# Redesigning a nanobody against a Shewanella STAS domain protein

The target, a STAS domain-containing protein from Shewanella: MAVQVERKANFLILTFSDELNIFTVREHWEVLMALRGEPVSQLLVDVSAVTDLDTAGIQLLAWFCHQLPVEESRQFLGGDNPVVSRLVTLFSPEAPSLAAWLGNQETQ

The starting nanobody: QVQLVESGGGLVQPGGRLRLSCAASGFTSSSGIMQWYRQSPGTERELVAAILSSGTILDYGDSVKGRFTISRDNAKTTVYLEMNSLKPEDTATYYCSARVYARDYWGRGTQVTVSS

Computed backbone of the complex, before any changes:
């Protein structure tokens, strides 16, 4: 299922469910490309329902965070999801959470 | 099973104060969004306030900024809405909402009436 987009008063919620991997990144990418443009005030990325994540999936997240300027805050739900946290730890032992890892990336 | 129970509603005079509580149960993750919405008859449901499990406040509705404060007690999975300087236009049914595992859950609501 492609990423679900919800607009609230001052924030945008992106919800990833099920597979976020090499087989699904194109569907997600097409939705995310439509969101490029004007900055958003606050962005919330929910990965709590992701059941399968690989390097293609995490690269998509990193790419999108770099593409969308966020004026106030970027927050993540589901960083403690074992599927997510295990992969993040593998890539960056010094940044043990998804939010910290994505926030610390210079080449994002 | 996720359950949300609101309490603290009632009748109050303009300029008054109320504190709403939402007791959440049936989930073990501290990751989530807890929200307050309100709805008056003949209107659409509107966001009042939203807070993350971390305590980070995501938003307040424009009509309540500076008057309402959302807070969260993660040890008891309870969310509060402190309402100050209440106005007749704040009269509504207030609903607690939680997003858990990418699903939204709703309470039954508590009535707040601001009238002389």
């Amino acid at each position: 299922m492609a990423v679900q987009v919800e607009r609230k008063a001052n924030f945008l919620i992106l919800t990833f469910s099920d597979e976020l991997n090499i087989f699904t990144v194109r569907e997600h990418w097409e939705v995310l490309m439509a969101l490029r443009g004007e900055p958003v005030s606050q962005l919330l990325v929910d990965v709590s329902a992701v059941t399968d994540l690989d390097t293609a999936g995490i690269q998509l997240l990193a790419w999108f965070c770099h593409q969308l300027p966020v004026e106030e805050s970027r927050q993540f739900l589901g960083g403690d999801n074992p599927v997510v946290s295990r992969l993040v730890t593998l890539f960056s032992p010094e940044a043990p959470s998804l939010a910290a890892w994505l926030g610390n990336q210079e080449t994002q | 099973q996720v359950q949300l129970v609101e309490s603290g509603g009632g009748l109050v005079q303009p300029g008054g104060r109320l504190r709403l509580s939402c007791a959440a149960s049936g989930f073990t993750s501290s990751s989530g969004i807890m929200q307050w919405y309100r709805q008056s008859p003949g209107t659409e449901r509107e966001l009042v306030a939203a807070i993350l499990s971390s305590g980070t406040i995501l938003d307040y509705g424009d009509s309540v900024k500076g008057r309402f404060t959302i807070s969260r007690d993660n040890a008891k999975t309870t969310v509060y809405l402190e309402m100050n300087s209440l106005k007749p236009e704040d009269t509504a049914t207030y609903y607690c909402s939680a997003r858990v595992y990418a699903r939204d859950y709703w309470g039954r609501g508590t009535q707040v009436t601001v009238s002389s």

The site spans target strands carrying F11, T15, L44 and L77, plus neighboring loops. All three nanobody CDR loops and two framework residues initially touched it. Every structure and outcome here was computed, not measured.

Numbering is sequential along each chain rather than by antibody convention. Changes always concern the nanobody, and each round was compared with the best design so far.

## Round 1: L to T at position 58, R to V at position 99

L58 in CDR2 contacted target F11 and Q42. R99 in CDR3 formed a salt bridge with target E6 and a hydrogen bond with T15. Predicted binding was weaker, and the variant could not be placed confidently. Valine can make neither polar interaction, a plausible cost.

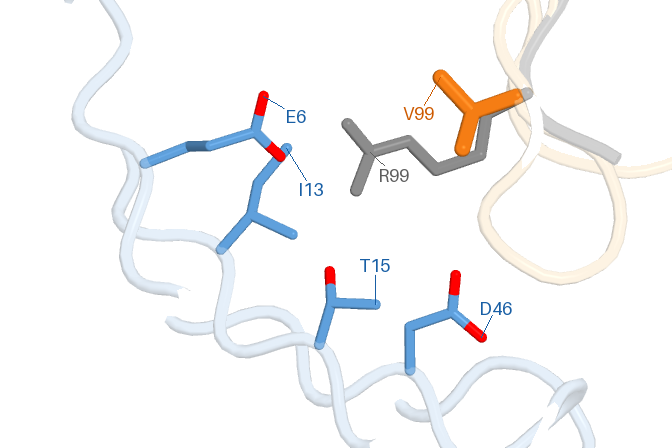
R to V at position 99, overlaid on the earlier pose near target E6 and T15, with the old side chain gray, the new orange and the target blue. These views use one predicted model apiece and draw its polar contacts as dashes; only those that persist from model to model count as bonds in the text.

## Round 2: Q to M at position 35, D to L at position 59

Q35 in CDR1 grazed target K8, while D59 in CDR2 hydrogen-bonded to target N10 and lay against F11. Predicted binding was essentially unchanged, though the pose was uncertain. The aspartate's bonds may be dispensable.

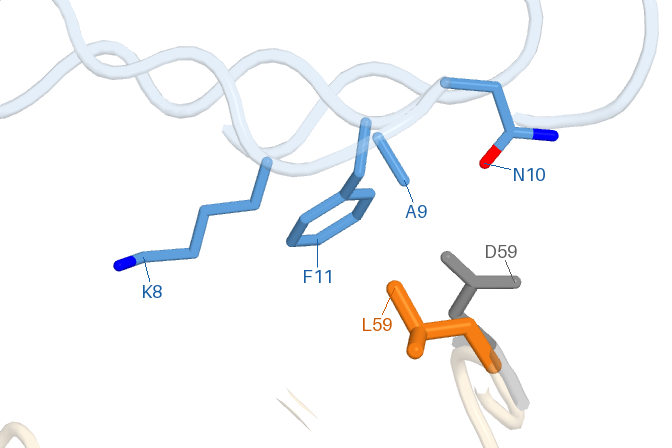
D to L at position 59, beside target N10 and F11.

## Round 3: S to V at position 31, R to F at position 99

S31 in CDR1 hydrogen-bonded to target D80, and R99 held target E6 and T15. The pair was predicted to destabilize the complex. No reliable pose emerged, but both replacements removed polar partners.

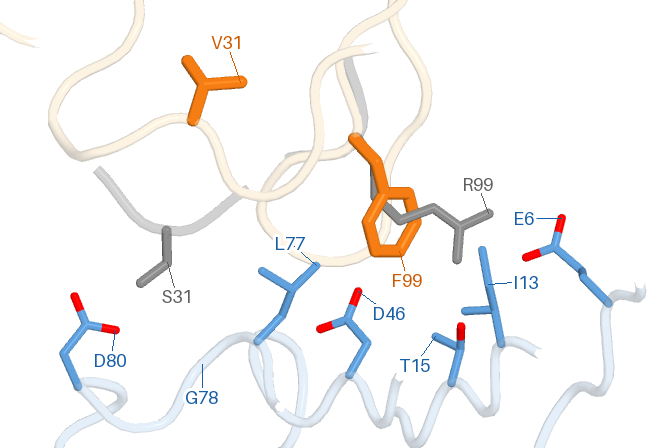
Changes at positions 31 and 99, overlaid on the earlier pose near target D80, E6 and T15.

## Round 4: S to I at position 29, L to A at position 52

S29 in CDR1 had no lasting contact; L52 in CDR2 rested on target L44, Q75 and L77. The result was a predicted loss, with uncertain placement. Alanine may be too short to cover that largely hydrophobic patch.

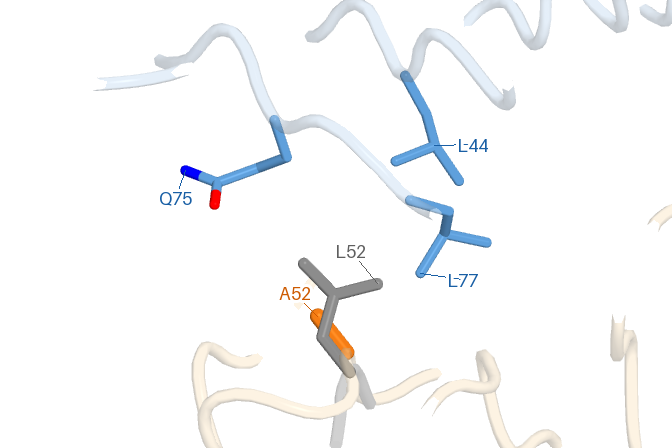
L to A at position 52, overlaid on the earlier pose near target L44, Q75 and L77.

## Round 5: R to H at position 99, Y to R at position 101

R99 engaged target E6 and T15, while Y101 in CDR3 brushed target S48 and A49. This variant was predicted to bind more tightly and was carried forward. H99 hydrogen-bonded to target D46, R101 made only glancing contact, and the nanobody's I33 and L58 gained packing. Histidine may suit this polar spot because, unlike valine or phenylalanine, it still hydrogen-bonds.

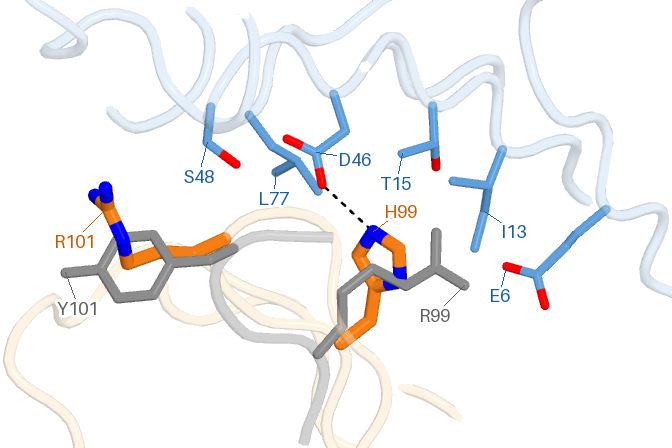
Changes at positions 99 and 101, near target E6, D46 and S48.

## Round 6: G to W at position 32, L to V at position 52

G32 in CDR1 had no steady partner, and L52 now rested only on target L44. A predicted gain followed, and both changes were kept. W32 made no stable contact, while V52 retained L44. The nanobody's S54 and T56 gained hydrogen bonds to target Q75, and its I57 backbone one to Q42, although D59 lost one to N10. Valine perhaps let CDR2 settle closer while covering more than alanine could.

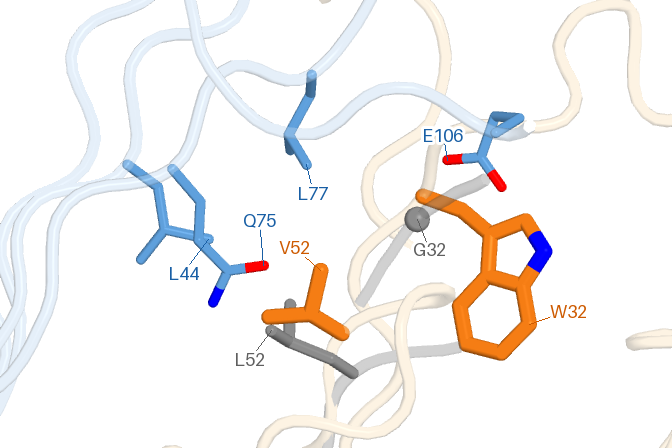
Changes at positions 32 and 52, with target L44, Q75 and L77.

## Round 7: I to K at position 33, I to P at position 57

I33 in CDR1 sat against target I13, L44 and L77; the backbone of I57 in CDR2 bonded to target Q42. Predicted binding was far weaker, without a dependable pose. Lysine probably put charge among hydrophobic residues, and proline lacks a backbone hydrogen to donate.

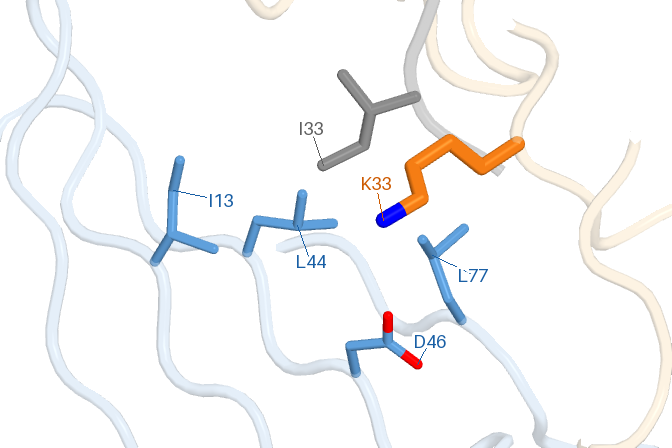
I to K at position 33, near target I13, L44 and L77.

## Round 8: S to T at position 31, H to F at position 99

S31 now touched target L77 and bonded to the G78 backbone, while H99 bonded to target T15 and D46. A large predicted loss resulted, with the pose unresolved. Phenylalanine keeps a ring but not the polar nitrogens, which may be what matters.

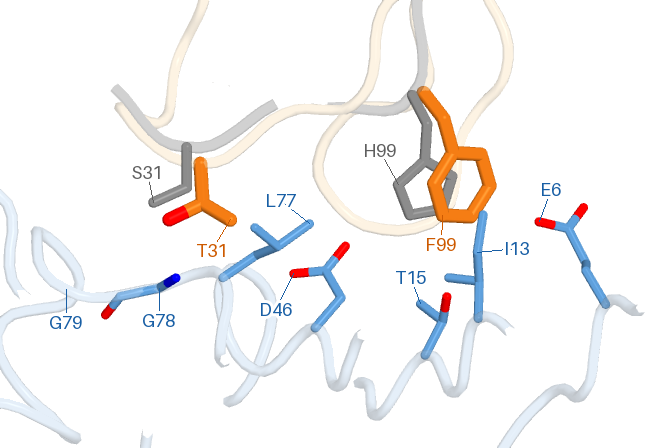
Changes at positions 31 and 99, overlaid on the earlier pose near target G78, T15 and D46.

## Round 9: S to R at position 53, I to F at position 57

S53 in CDR2 had no persistent contact, and I57 reached target Q42 through its backbone. The variant was predicted to bind much more weakly and could not be positioned reliably. The known contacts do not explain why.

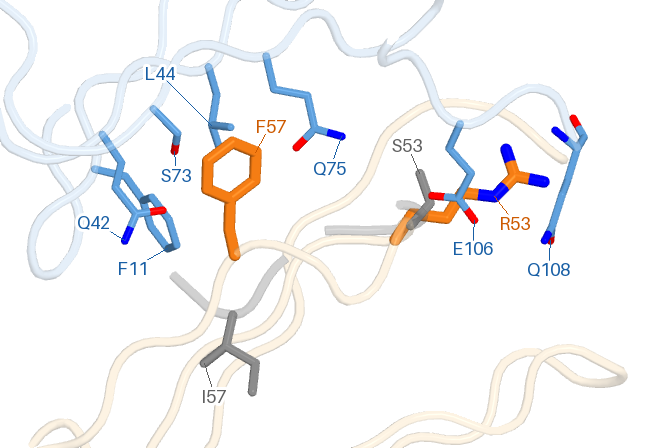
Changes at positions 53 and 57, near target F11, Q42 and Q75.

## Round 10: S to R at position 29, S to A at position 30

Both CDR1 serines now hydrogen-bonded to target D80. Replacing them was predicted to destabilize the complex severely, and placement was doubtful. Losing both hydroxyls, or adding arginine's bulk, could have disturbed the loop.

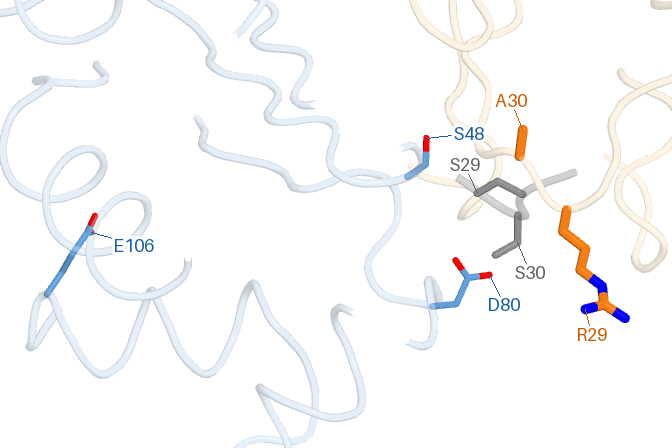
Changes at positions 29 and 30, near target D80.

## Round 11: A to F at position 50, R to F at position 101

A50 in CDR2 lay against target F11, and R101 now packed against and bonded to target S48. Predicted binding fell sharply, leaving no trustworthy pose. One new ring may have crowded F11, while the other lacked arginine's hydrogen-bonding tip.

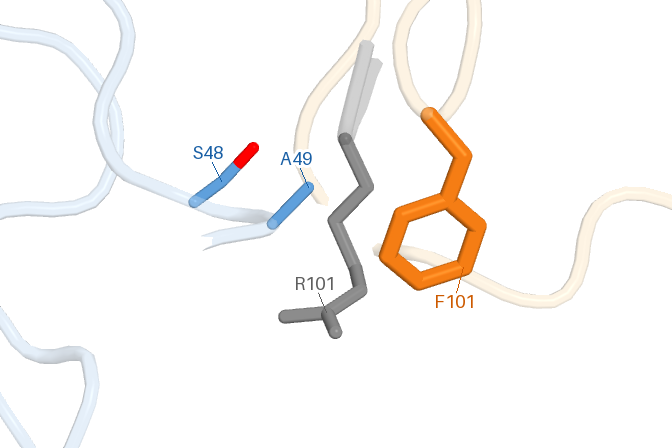
R to F at position 101, beside target S48 and A49.

## Round 12: S to V at position 31, L to Y at position 58

S31 contacted target L77 and G78. L58 packed against target F11, Q42 and L44, with backbone bonds to N10 and Q42. The variant was predicted to bind more weakly. Its pose shifted: V31 kept only L77, and Y58 only the Q42 bond. New packing elsewhere in CDR2 apparently failed to compensate.

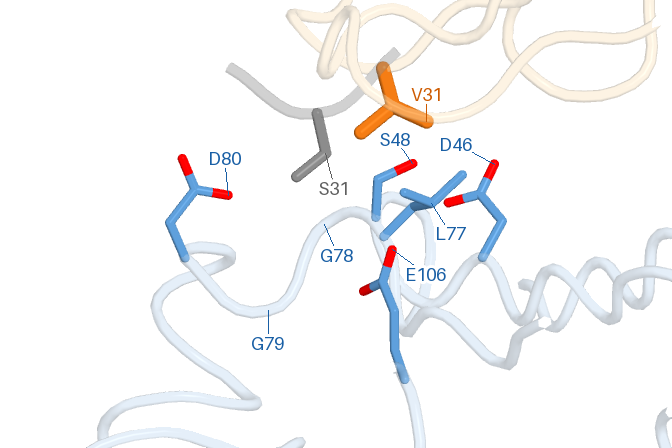
S to V at position 31, near target L77, G78 and D80.

## Round 13: S to W at position 30, D to V at position 59

S30 bonded to target D80, and D59 rested against target N10 and F11. The predicted loss was large and the pose uncertain. Since leucine had seemed tolerable at 59, tryptophan's bulk is the likelier cause, though this was not isolated.

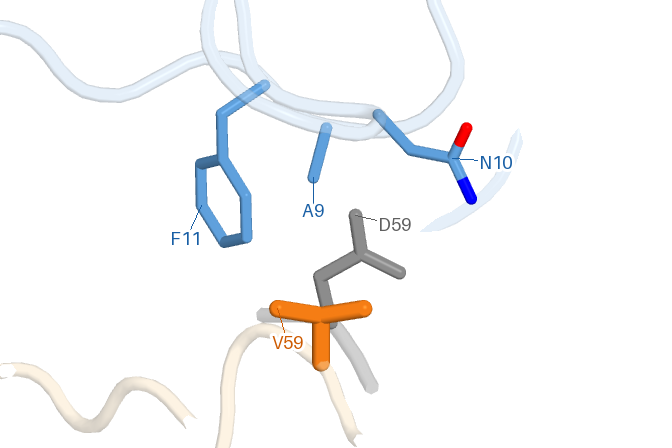
D to V at position 59, beside target N10 and F11.

## Round 14: A to M at position 50, R to H at position 101

A50 touched target F11, and R101 held target S48. Predicted binding was much weaker, with no convincing placement. As in round 11, position 50 grew while arginine was removed, so crowding and lost bonding cannot be separated.

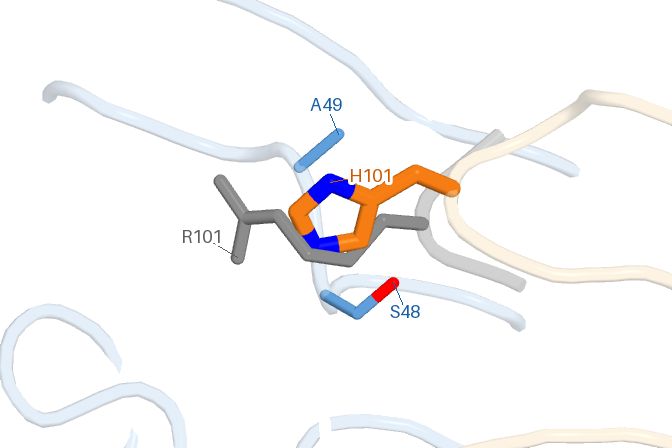
R to H at position 101, near target S48 and A49.

## Round 15: S to G at position 30, I to L at position 33

S30 bonded to target D80 through both side chain and backbone; I33 covered target I13, L44 and L77. The pair was predicted to stabilize the complex greatly and was kept. G30 retained the backbone bond, L33 touched only L44, and the nanobody's A102 backbone gained a bond to target D46. Glycine's flexibility or leucine's shape may have eased the fit, but the contacts do not explain so large a gain.

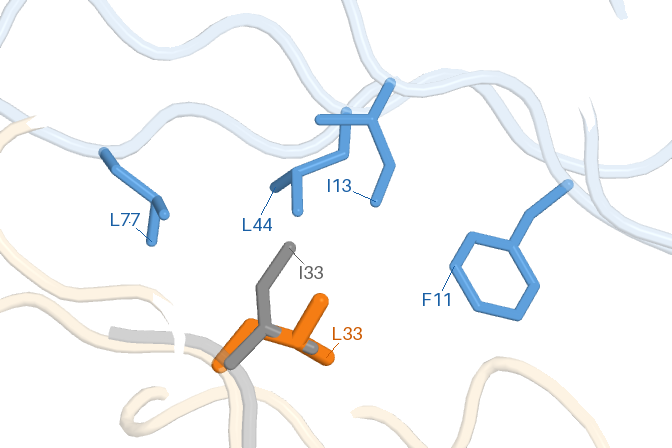
I to L at position 33, with target I13, L44 and L77.

## Round 16: S to G at position 31, R to K at position 101

S31 and R101 bonded to the backbones of target G78 and S48, respectively. The outcome was a large predicted loss. G31 had no steady contact and K101 only skimmed the surface, although the nanobody's W32 gained packing. Charge alone may not replace arginine's hydrogen bonding.

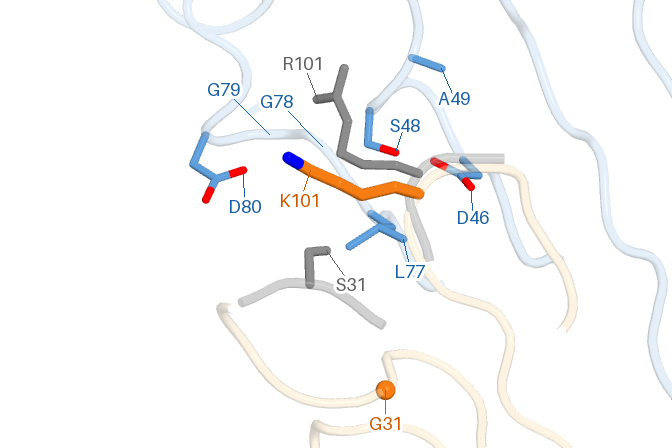
Changes at positions 31 and 101, near target G78 and S48.

## The best design overall

The round 15 design combined G30, W32, L33, V52, H99 and R101. It had a confidently modelled interface and was predicted to bind far more tightly than the start.

Its sequence: QVQLVESGGGLVQPGGRLRLSCAASGFTSGSWLMQWYRQSPGTERELVAAIVSSGTILDYGDSVKGRFTISRDNAKTTVYLEMNSLKPEDTATYYCSAHVRARDYWGRGTQVTVSS

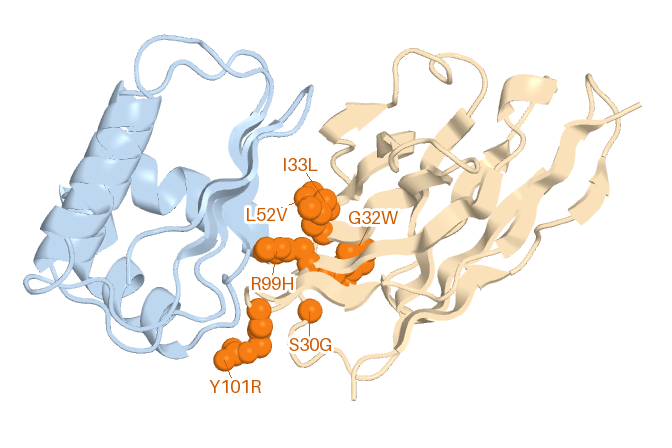
The final complex, with the target pale blue, the nanobody pale orange and changed side chains as orange spheres.

## What this target wants from a binder

Because changes came in pairs, individual preferences remain inferences. The predictions favor a modestly sized hydrophobic center: nanobody L33 and V52 on target L44, and L47, A50 and L58 on target F11.

Around it they favor hydrogen bonds: nanobody S29 and the G30 backbone to target D80, S31 to G78, S54 and T56 to Q75, the I57 backbone to Q42, H99 to D46, and R101 to S48.

They disfavor charge at nanobody position 33, bulk at 30 or 50, alanine at 52 and nonpolar residues at 99. Every variant replacing S31, I57, L58 or R101 also brought a predicted loss.